The target is 5-formyltetrahydrofolate cyclo-ligase from Priestia.

Target sequence: MEEKKVKRNLMKKNLKELSLLERKEMNKEILSRVENTREWKEARTIGITLSLPFEVETRDIIEKAWGEGKRVAVPKCFPQTHKMEFYQLSSFTELETVQFGIEEPLITAEKISKEALDVIFVPGVIFAKNGYRVGFGGGYYDRYLQNYRGKKISIAFHIQIADFVPIEPHDIPVSKIITNQEVLICE

Starting nanobody, numbered sequentially along the chain: QVQLVESGGGLVQAGGSLRLSCAASESISSFDYMGWFRQAPGPEREFVATIDMVNGRIYYRNSVKGRFTISRDNAKNTVYLQMNNMKPEDTAVYYCAALNAFGLNPEGWKVYWGQGTQVTVSS

Structure prediction before any mutation:
Amino acid sequence: MEEKKVKRNLMKKNLKELSLLERKEMNKEILSRVENTREWKEARTIGITLSLPFEVETRDIIEKAWGEGKRVAVPKCFPQTHKMEFYQLSSFTELETVQFGIEEPLITAEKISKEALDVIFVPGVIFAKNGYRVGFGGGYYDRYLQNYRGKKISIAFHIQIADFVPIEPHDIPVSKIITNQEVLICE
Amino acid sequence: QVQLVESGGGLVQAGGSLRLSCAASESISSFDYMGWFRQAPGPEREFVATIDMVNGRIYYRNSVKGRFTISRDNAKNTVYLQMNNMKPEDTAVYYCAALNAFGLNPEGWKVYWGQGTQVTVSS
């Protein structure tokens, strides 16, 4: 409740203190490790966010996916229904600008079903080695993942890894966490 | 309390230029995004240009690409909007905004607004 909010804010502060050069190097290391996973090599269609400023950079991963002929789907949130859907993205020019220049998929973009997503890159703020996370607080991914049968992987900077995160009954863990220092296999 | 103060608005002939400034009461590097919005008679407030304050990535509304340039000076805690080749449709109140992003849903993000500065482009 309040504890999760405090932990999110502290982690965000720590992430913003990383220099631009540190971020660049760490993002390069993460991309390299992502490319070498079996889940990546076998995936034809991936689900991935357009990262926030303090997060691991996903745009380089998206460009790599396109260069390898993979389909890329990005989420759009619908606050009125508390739902999230994935939409195909074939180019960064297919995005609409919403509040503050943040980009989301066009409403006319092709919706991609859960069953079509081979791998989902699940975002979060803090990750435990057992695959659970402190998310952004909306529950969108835990709701979406309830009936998802594909692969669930997170990407994170190494400083986002914690020994423990609180677990709620409906939380859905990931099977791998890829950091700039290692690939964590989650039980 | 965060305060944002815009300056540099005014009257300009079509094809002319103006430079807007937004001075912040605290370090601008503390925000996730900063940028400019505008509100013309009739339409809702619309995005003009934004800087990702962490990565330096810049976003423009398509109708201003190539004509407007957003920049920042961290030492002066100021963000600028250079507006060139202005058109009558650029007439609006221009608002500086600063934003800290939280979560996947932008509606929940904390936004700080300036009071706005009038820009009028005469034909």
């Amino acid at each position: 409740m309040e504890e999760k909010k405090v932990k999110r804010n502290l982690m965000k502060k720590n992430l913003k203190e990383l220099s631009l050069l540190e971020r660049k190097e760490m993002n390069k290391e993460i991309l390299s490790r992502v490319e070498n996973t079996r889940e990546w090599k076998e995936a034809r269609t991936i689900g991935i966010t357009l990262s926030l400023p303090f997060e691991v950079e996903t745009r380089d991963i998206i460009e790599k996916a396109w260069g390898e002929g993979k389909r890329v789907a990005v989420p759009k949130c619908f606050p009125q229904t508390h739902k999230m859907e994935f939409y195909q993205l074939s180019s960064f020019t297919e995005l609409e600008t919403v509040q503050f220049g943040i980009e989301e998929p066009l409403i006319t973009a092709e919706k991609i079903s859960k069953e079509a997503l081979d791998v989902i890159f699940v975002p979060g703020v803090i990750f435990a080695k057992n695959g659970y996370r402190v998310g952004f607080g909306g529950g969108y991914y835990d709701r979406y993942l309830q009936n998802y049968r594909g692969k669930k992987i997170s990407i994170a900077f190494h400083i986002q890894i914690a020994d423990f995160v609180p677990i709620e009954p409906h939380d859905i863990p990931v099977s791998k966490i890829i950091t700039n220092q290692e690939v964590l296999i989650c039980e | 309390q965060v305060q944002l103060v815009e300056s540099g608005g005014g009257l300009v002939q079509a094809g002319g230029s103006l430079r807007l400034s937004c001075a912040a009461s605290e370090s601008i590097s503390s925000f996730d995004y900063m940028g400019w919005f505008r509100q013309a008679p009739g339409p809702e407030r619309e995005f003009v240009a934004t800087i990702d304050m962490v990565n330096g990535r810049i976003y423009y509304r398509n109708s201003v690409k190539g004509r407007f340039t957003i920049s920042r000076d961290n030492a002066k805690n100021t963000v600028y909007l250079q507006m060139n080749n202005m058109k009558p449709e650029d007439t609006a109140v221009y608002y500086c905004a600063a934003l800290n992003a939280f979560g996947l849903n932008p509606e929940g993000w904390k936004v700080y607004w300036g009071q706005g500065t009038q820009v009028t482009v005469s034909s």

All structures and binding outcomes described here are computed predictions, not measurements.

## Design 1: N105G and G108F

With N105G and G108F in the binder's CDR3, predicted affinity increases over the starting sequence. G108 had no stable contact, whereas F108 lies against target G137 and G138, where the absence of side chains plausibly lets a ring approach the backbone. G105 gives up the asparagine's packing on target P79, but binder P106 takes over there. The new aromatic contact is a likely contributor, though neither mutation is tested alone. This design becomes the incumbent.

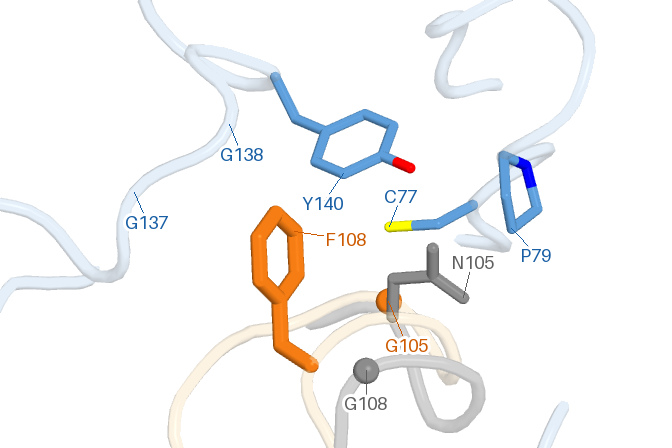
N105G and G108F near target P79, G137 and G138, with old side chains in gray, new ones in orange and target residues in blue. The close-ups each come from a single predicted structure, whose polar contacts are dashed; the text counts only contacts that most of the models share.

## Design 2: R57Y and G105I

Combining R57Y in CDR2 with G105I is expected to reduce affinity. Binder R57 formed a salt bridge with target E57, while tyrosine finds no lasting partner. I105 packs against target C77, P79 and Y140, but binder P106 loses P79 and binder E107 loses its hydrogen bond to Y140. The larger residue may simply displace its neighbors' contacts.

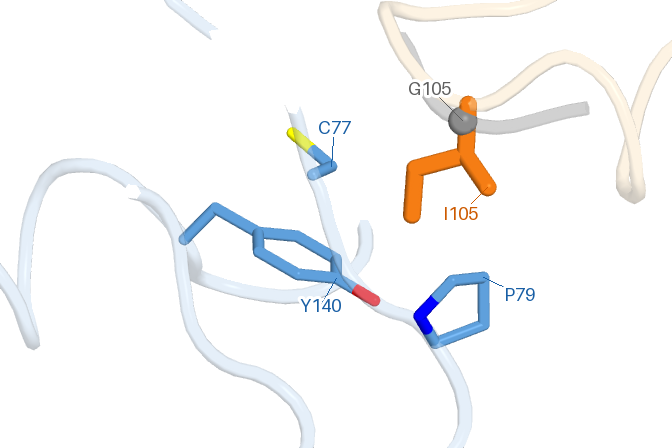
G105I beside target C77, P79 and Y140.

## Design 3: G103T and W109L

The modelled interaction gets much weaker with G103T and W109L in CDR3. In the incumbent, G103 grazes target L52 and F136, and W109 spans target V98, Q99 and I102. The mutant cannot be placed reliably, so its contacts are unknown. Threonine may crowd the loop, or leucine may be too small to replace the indole ring.

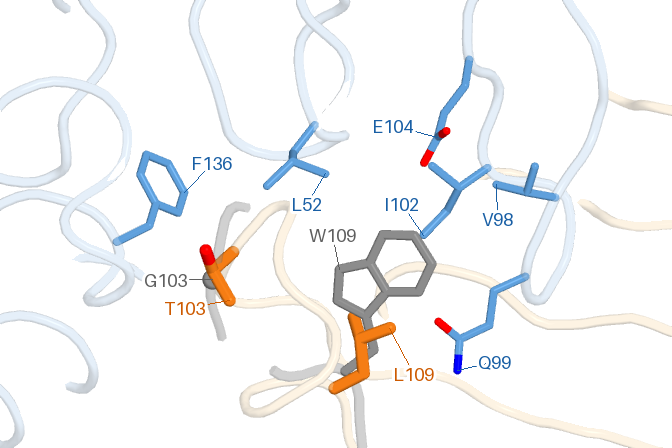
W109L and G103T with target L52, V98, Q99, I102 and F136.

## Design 4: I58T and A101V

I58T in CDR2 and A101V in CDR3 leave predicted affinity essentially unchanged. Binder position 58 has no stable target contact as either residue. V101 keeps the alanine's packing on target L52 and its hydrogen bond to target K12, which uses the binder backbone and so needs no particular side chain. The incumbent stays.

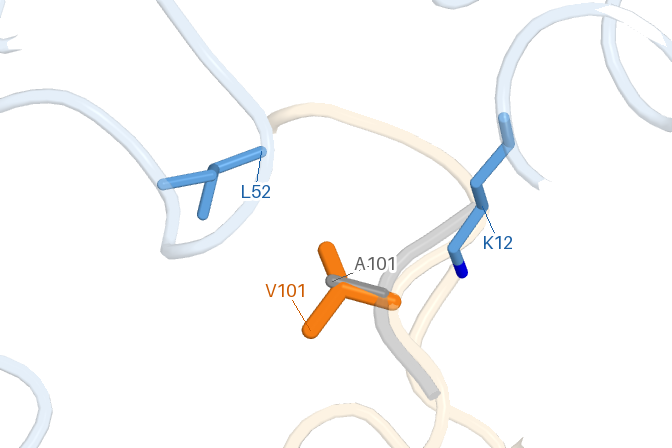
A101V next to target K12 and L52.

## Design 5: N55R and F108Y

Little change in affinity is expected from N55R in CDR2 together with F108Y. Binder N55 hydrogen-bonds to the backbone of target P53. Arginine extends this bonding to target S51, L52 and E55 and adds a salt bridge with E57. Y108 keeps target G138 but loses G137. The changes may offset each other, or the polar contacts may only repay the cost of shedding water. Neither mutation is kept.

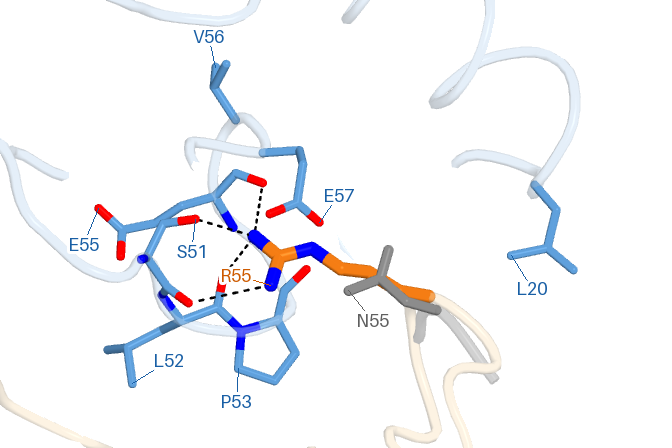
N55R among target S51, L52, P53, E55 and E57.

## Design 6: F31Y and L99T

Predicted affinity decreases when F31Y in CDR1 is paired with L99T in CDR3. Either ring at binder position 31 only brushes target K16. L99 packed on target F100 and I102, but the shorter, more polar threonine reaches only F100. Binder contacts with target L52 and F136 also disappear, so poorer hydrophobic packing is a reasonable explanation despite some gains elsewhere.

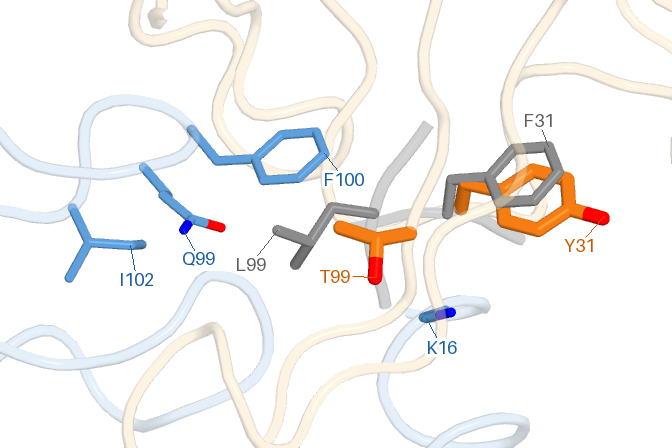
L99T and F31Y with target K16, F100 and I102.

## Design 7: N55L and I58T

N55L with I58T is expected to enhance affinity. Leucine trades the hydrogen bond to target P53 for packing against it, a good match for proline's nonpolar ring. Binder V54 gains target F54 and binder S29 gains a backbone hydrogen bond to target K16, although binder R57 loses its salt bridge. T58 still makes no stable contact and brought no evident benefit in Design 4, which makes N55L the likelier cause. Both mutations enter the incumbent.

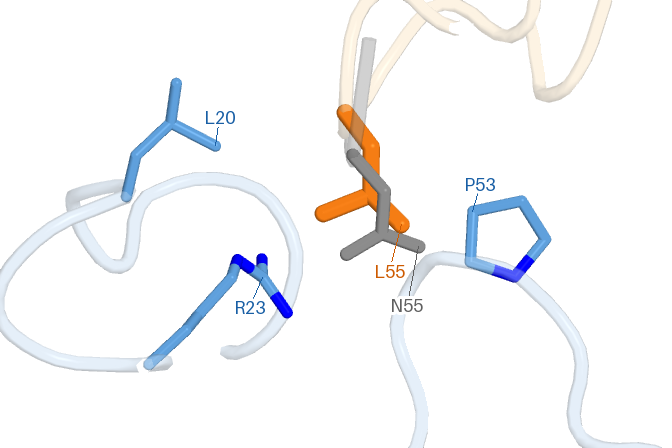
N55L near target L20, R23 and P53.

## Design 8: L55W and Y59F

The modelled interaction is about as strong after L55W and Y59F in CDR2. Tryptophan still packs on target P53, hydrogen-bonds to its backbone and reaches the helical target residues L20, R23 and K24. F59 rests on target G101 just as tyrosine did. There appears to be room for a large ring at binder position 55, but the contacts do not explain why it brings no gain. The incumbent is retained.

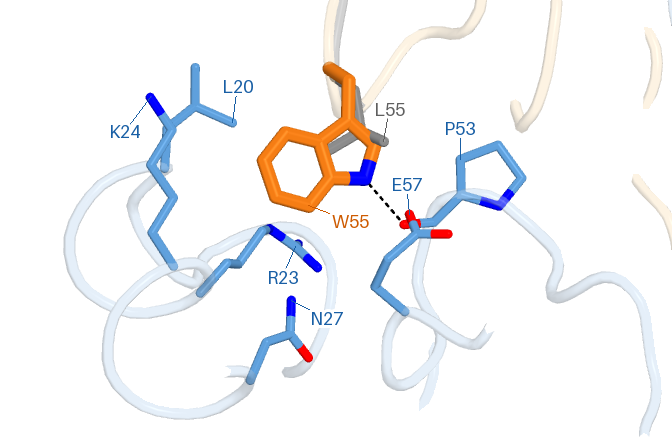
L55W with target L20, R23, K24 and P53.

## Design 9: Y33N and G35Y

Introducing Y33N and G35Y into CDR1 sharply decreases predicted affinity. Binder Y33 covered target P53, F100 and I102, and asparagine keeps none of these contacts. Y35 packs on target F100 and hydrogen-bonds to its backbone, but binder T50, A97 and L99 all lose that ring, while W109 and W113 pick it up. The pair probably removes a central aromatic contact and disturbs the pocket holding F100.

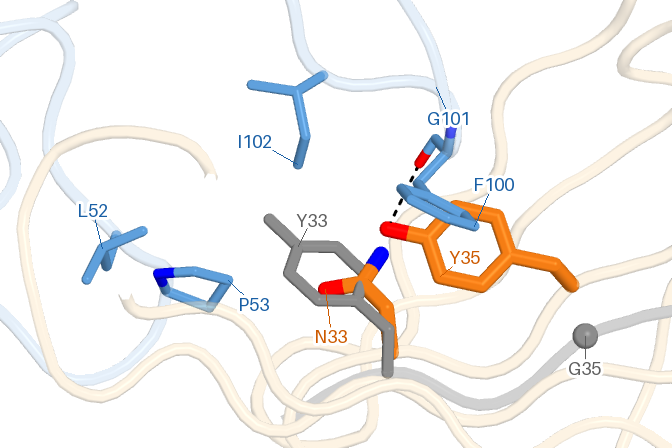
Y33N and G35Y around target P53, F100 and I102.

## Design 10: T50F and D52W

T50F and D52W in CDR2 are expected to reduce affinity greatly. Binder T50 packed on target F100 and hydrogen-bonded to its backbone, while binder D52 lay against target P53. No trustworthy binding mode emerges for the mutant. Large rings may not fit where these short side chains sit so close to the target.

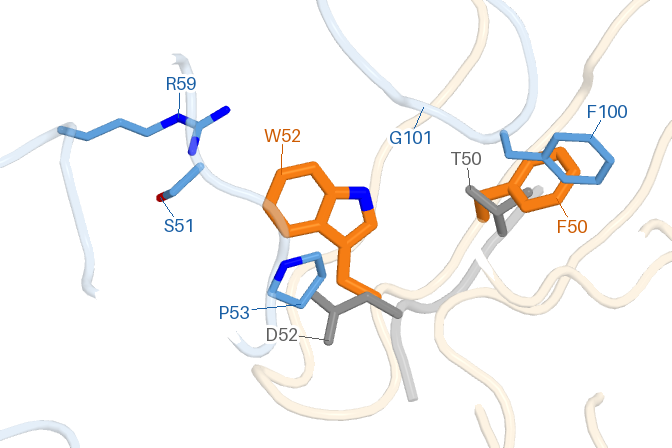
D52W and T50F near target P53 and F100.

## Design 11: L55N and P106R

With the reversion L55N and the CDR3 mutation P106R, the modelled interaction gets weaker. N55 loses the leucine's packing on target P53 and only skims target L20. R106 leaves target P79 to pack on V98 and form a salt bridge with E104, while binder W109 loses V98. The result fits the preference for leucine suggested by Design 7, though removing the proline may also loosen the loop.

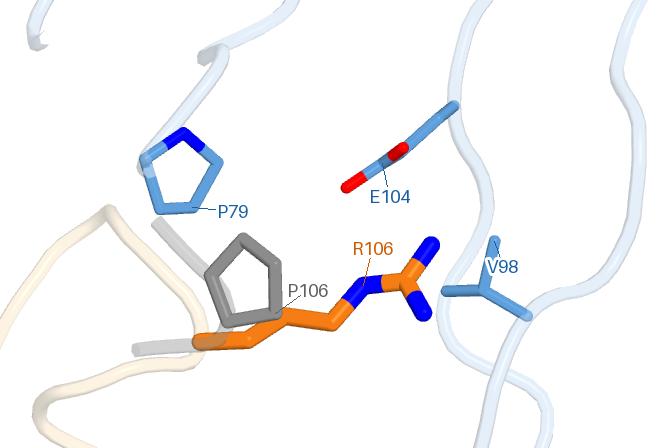
P106R with target P79, V98 and E104.

## Design 12: D52E and V54R

Predicted affinity falls steeply with D52E and V54R in CDR2, and the mutant's position on the target is uncertain. In the incumbent, binder D52 touches target P53, and V54 nestles among target K16, P53 and F54. Arginine would bring bulk and positive charge close to that lysine. Glutamate may also be too long, in keeping with the possible crowding in Design 10.

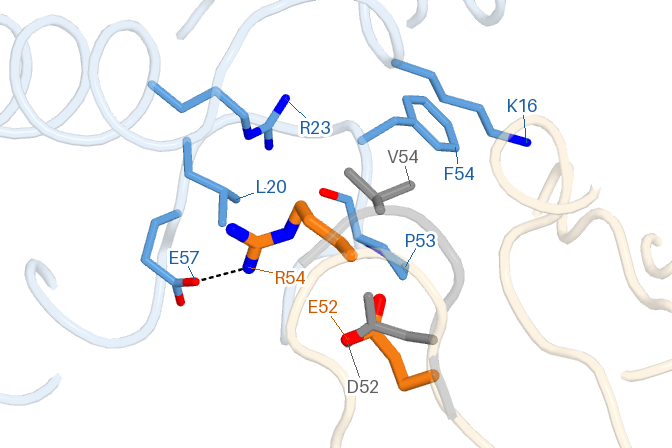
V54R and D52E near target K16, P53 and F54.

## Design 13: G35N and R57G

The mutations G35N and R57G make the modelled interaction weaker. N35 packs on target F100, which glycine hardly reached, but binder T50 loses its packing there, as in Design 9. G57 escapes the like charge of target R59 but contacts nothing steadily. Crowding around F100 or a more flexible CDR2 could account for the decrease.

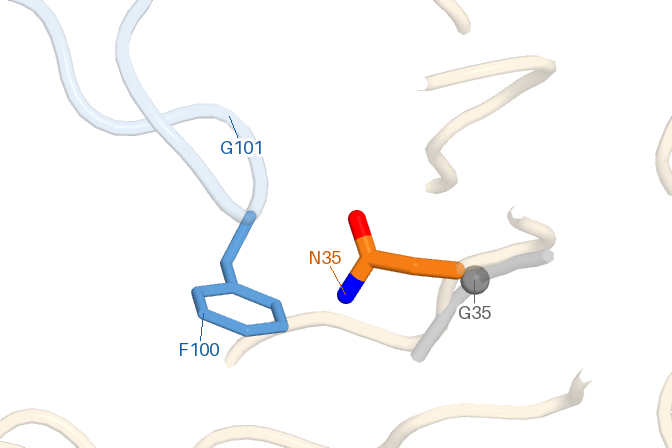
G35N beside target F100 and G101.

## Design 14: L55P and V111I

A large reduction in affinity is expected from L55P with V111I. In CDR3, I111 packs on target F100 as valine did. P55, however, retains only a glancing contact with target P53, and neighboring binder V54 loses target P53 and F54. Proline restricts the backbone and lacks an amide hydrogen, so it may distort this CDR2 turn.

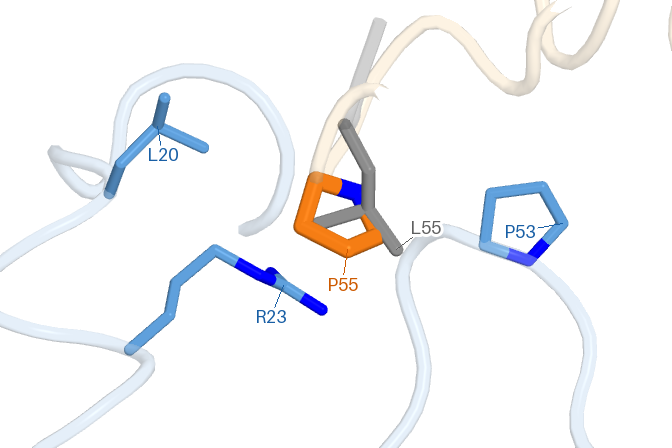
L55P near target L20, R23 and P53.

## Design 15: D32M and G35K

D32M and G35K in CDR1 cause a large decrease in predicted affinity. Methionine packs on target L52, P53 and F54 but forfeits the aspartate's salt bridges with target K12 and K16. Binder S29 and F31 also lose their backbone hydrogen bonds to K16. K35 packs on target F100 and bonds to its backbone, while binder Y33 loses that residue. Both the lost charge pairing and a lysine in a nonpolar pocket could be costly.

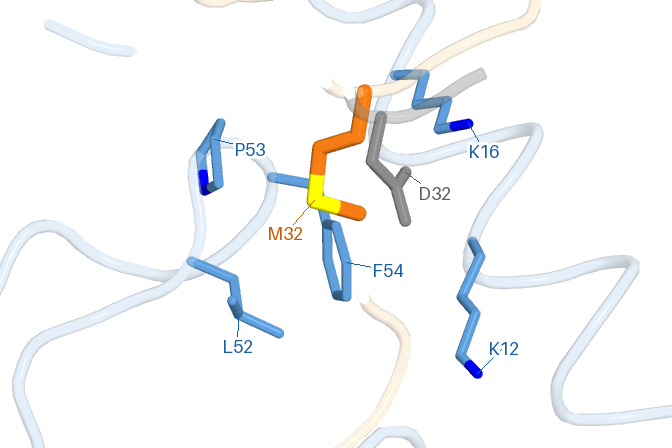
D32M with target K12, K16, L52, P53 and F54.

## Design 16: F31L and A101V

Pairing F31L with A101V increases predicted affinity. The backbone hydrogen bonds from binder positions 31 and 101 to target K16 and K12, respectively, persist. V101 packs on target L52, which alanine does not do in this incumbent, and binder R57 regains its salt bridge with target E57. A101V showed no benefit in Design 4, so the gain may come from F31L or from the changed background. Both mutations are kept.

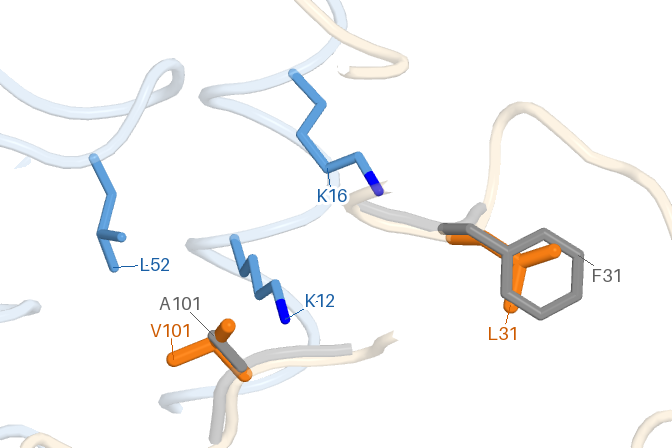
A101V and F31L with target K12, K16 and L52.

## What the target wants from a binder

Design 16 is the best overall, carrying F31L, N55L, I58T, A101V, N105G and G108F. Its interface is modelled with confidence, and its predicted affinity is far higher than that of the starting nanobody.

Final sequence: QVQLVESGGGLVQAGGSLRLSCAASESISSLDYMGWFRQAPGPEREFVATIDMVLGRTYYRNSVKGRFTISRDNAKNTVYLQMNNMKPEDTAVYYCAALNVFGLGPEFWKVYWGQGTQVTVSS

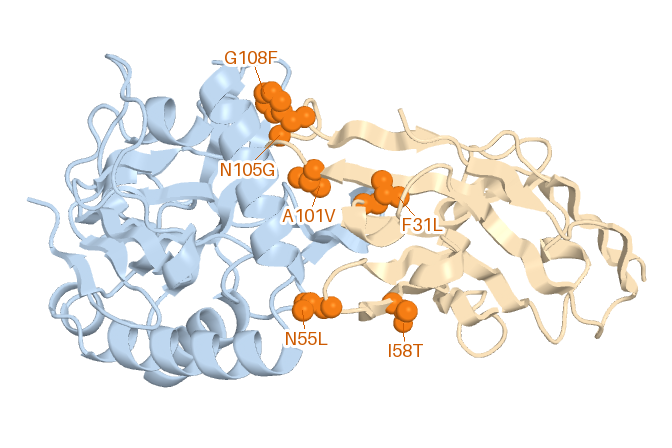
The final complex, with the target in pale blue, the binder in pale orange and side chains that differ from the start as orange spheres.

Because mutations came in pairs, preferences at single positions are inferences. The predictions favor a largely nonpolar pocket for target F100, lined by binder Y33, F37, T50, A97, L99 and V111, with glycine leaving room at position 35. Around target P53, they favor the ring of binder Y33, short side chains at 52 and 54, and leucine at 55, where tryptophan also seems tolerated. Target K12 and K16 are best met by an acidic residue at binder position 32 and by backbone hydrogen bonds from positions 29 to 31 and 101.

In CDR3, the favored arrangement puts binder L104 on target F136, Y140 and Y141, P106 on P79, F108 on G137 and G138, and W109 across V98, Q99 and I102, with glycines at 103 and 105.

The predictions argue against enlarging binder positions 35, 50, 52 and 54, shrinking Y33, L99 or W109, placing proline at 55, and removing the charge of D32 or R57. Added contacts tend not to help when they displace those already in place.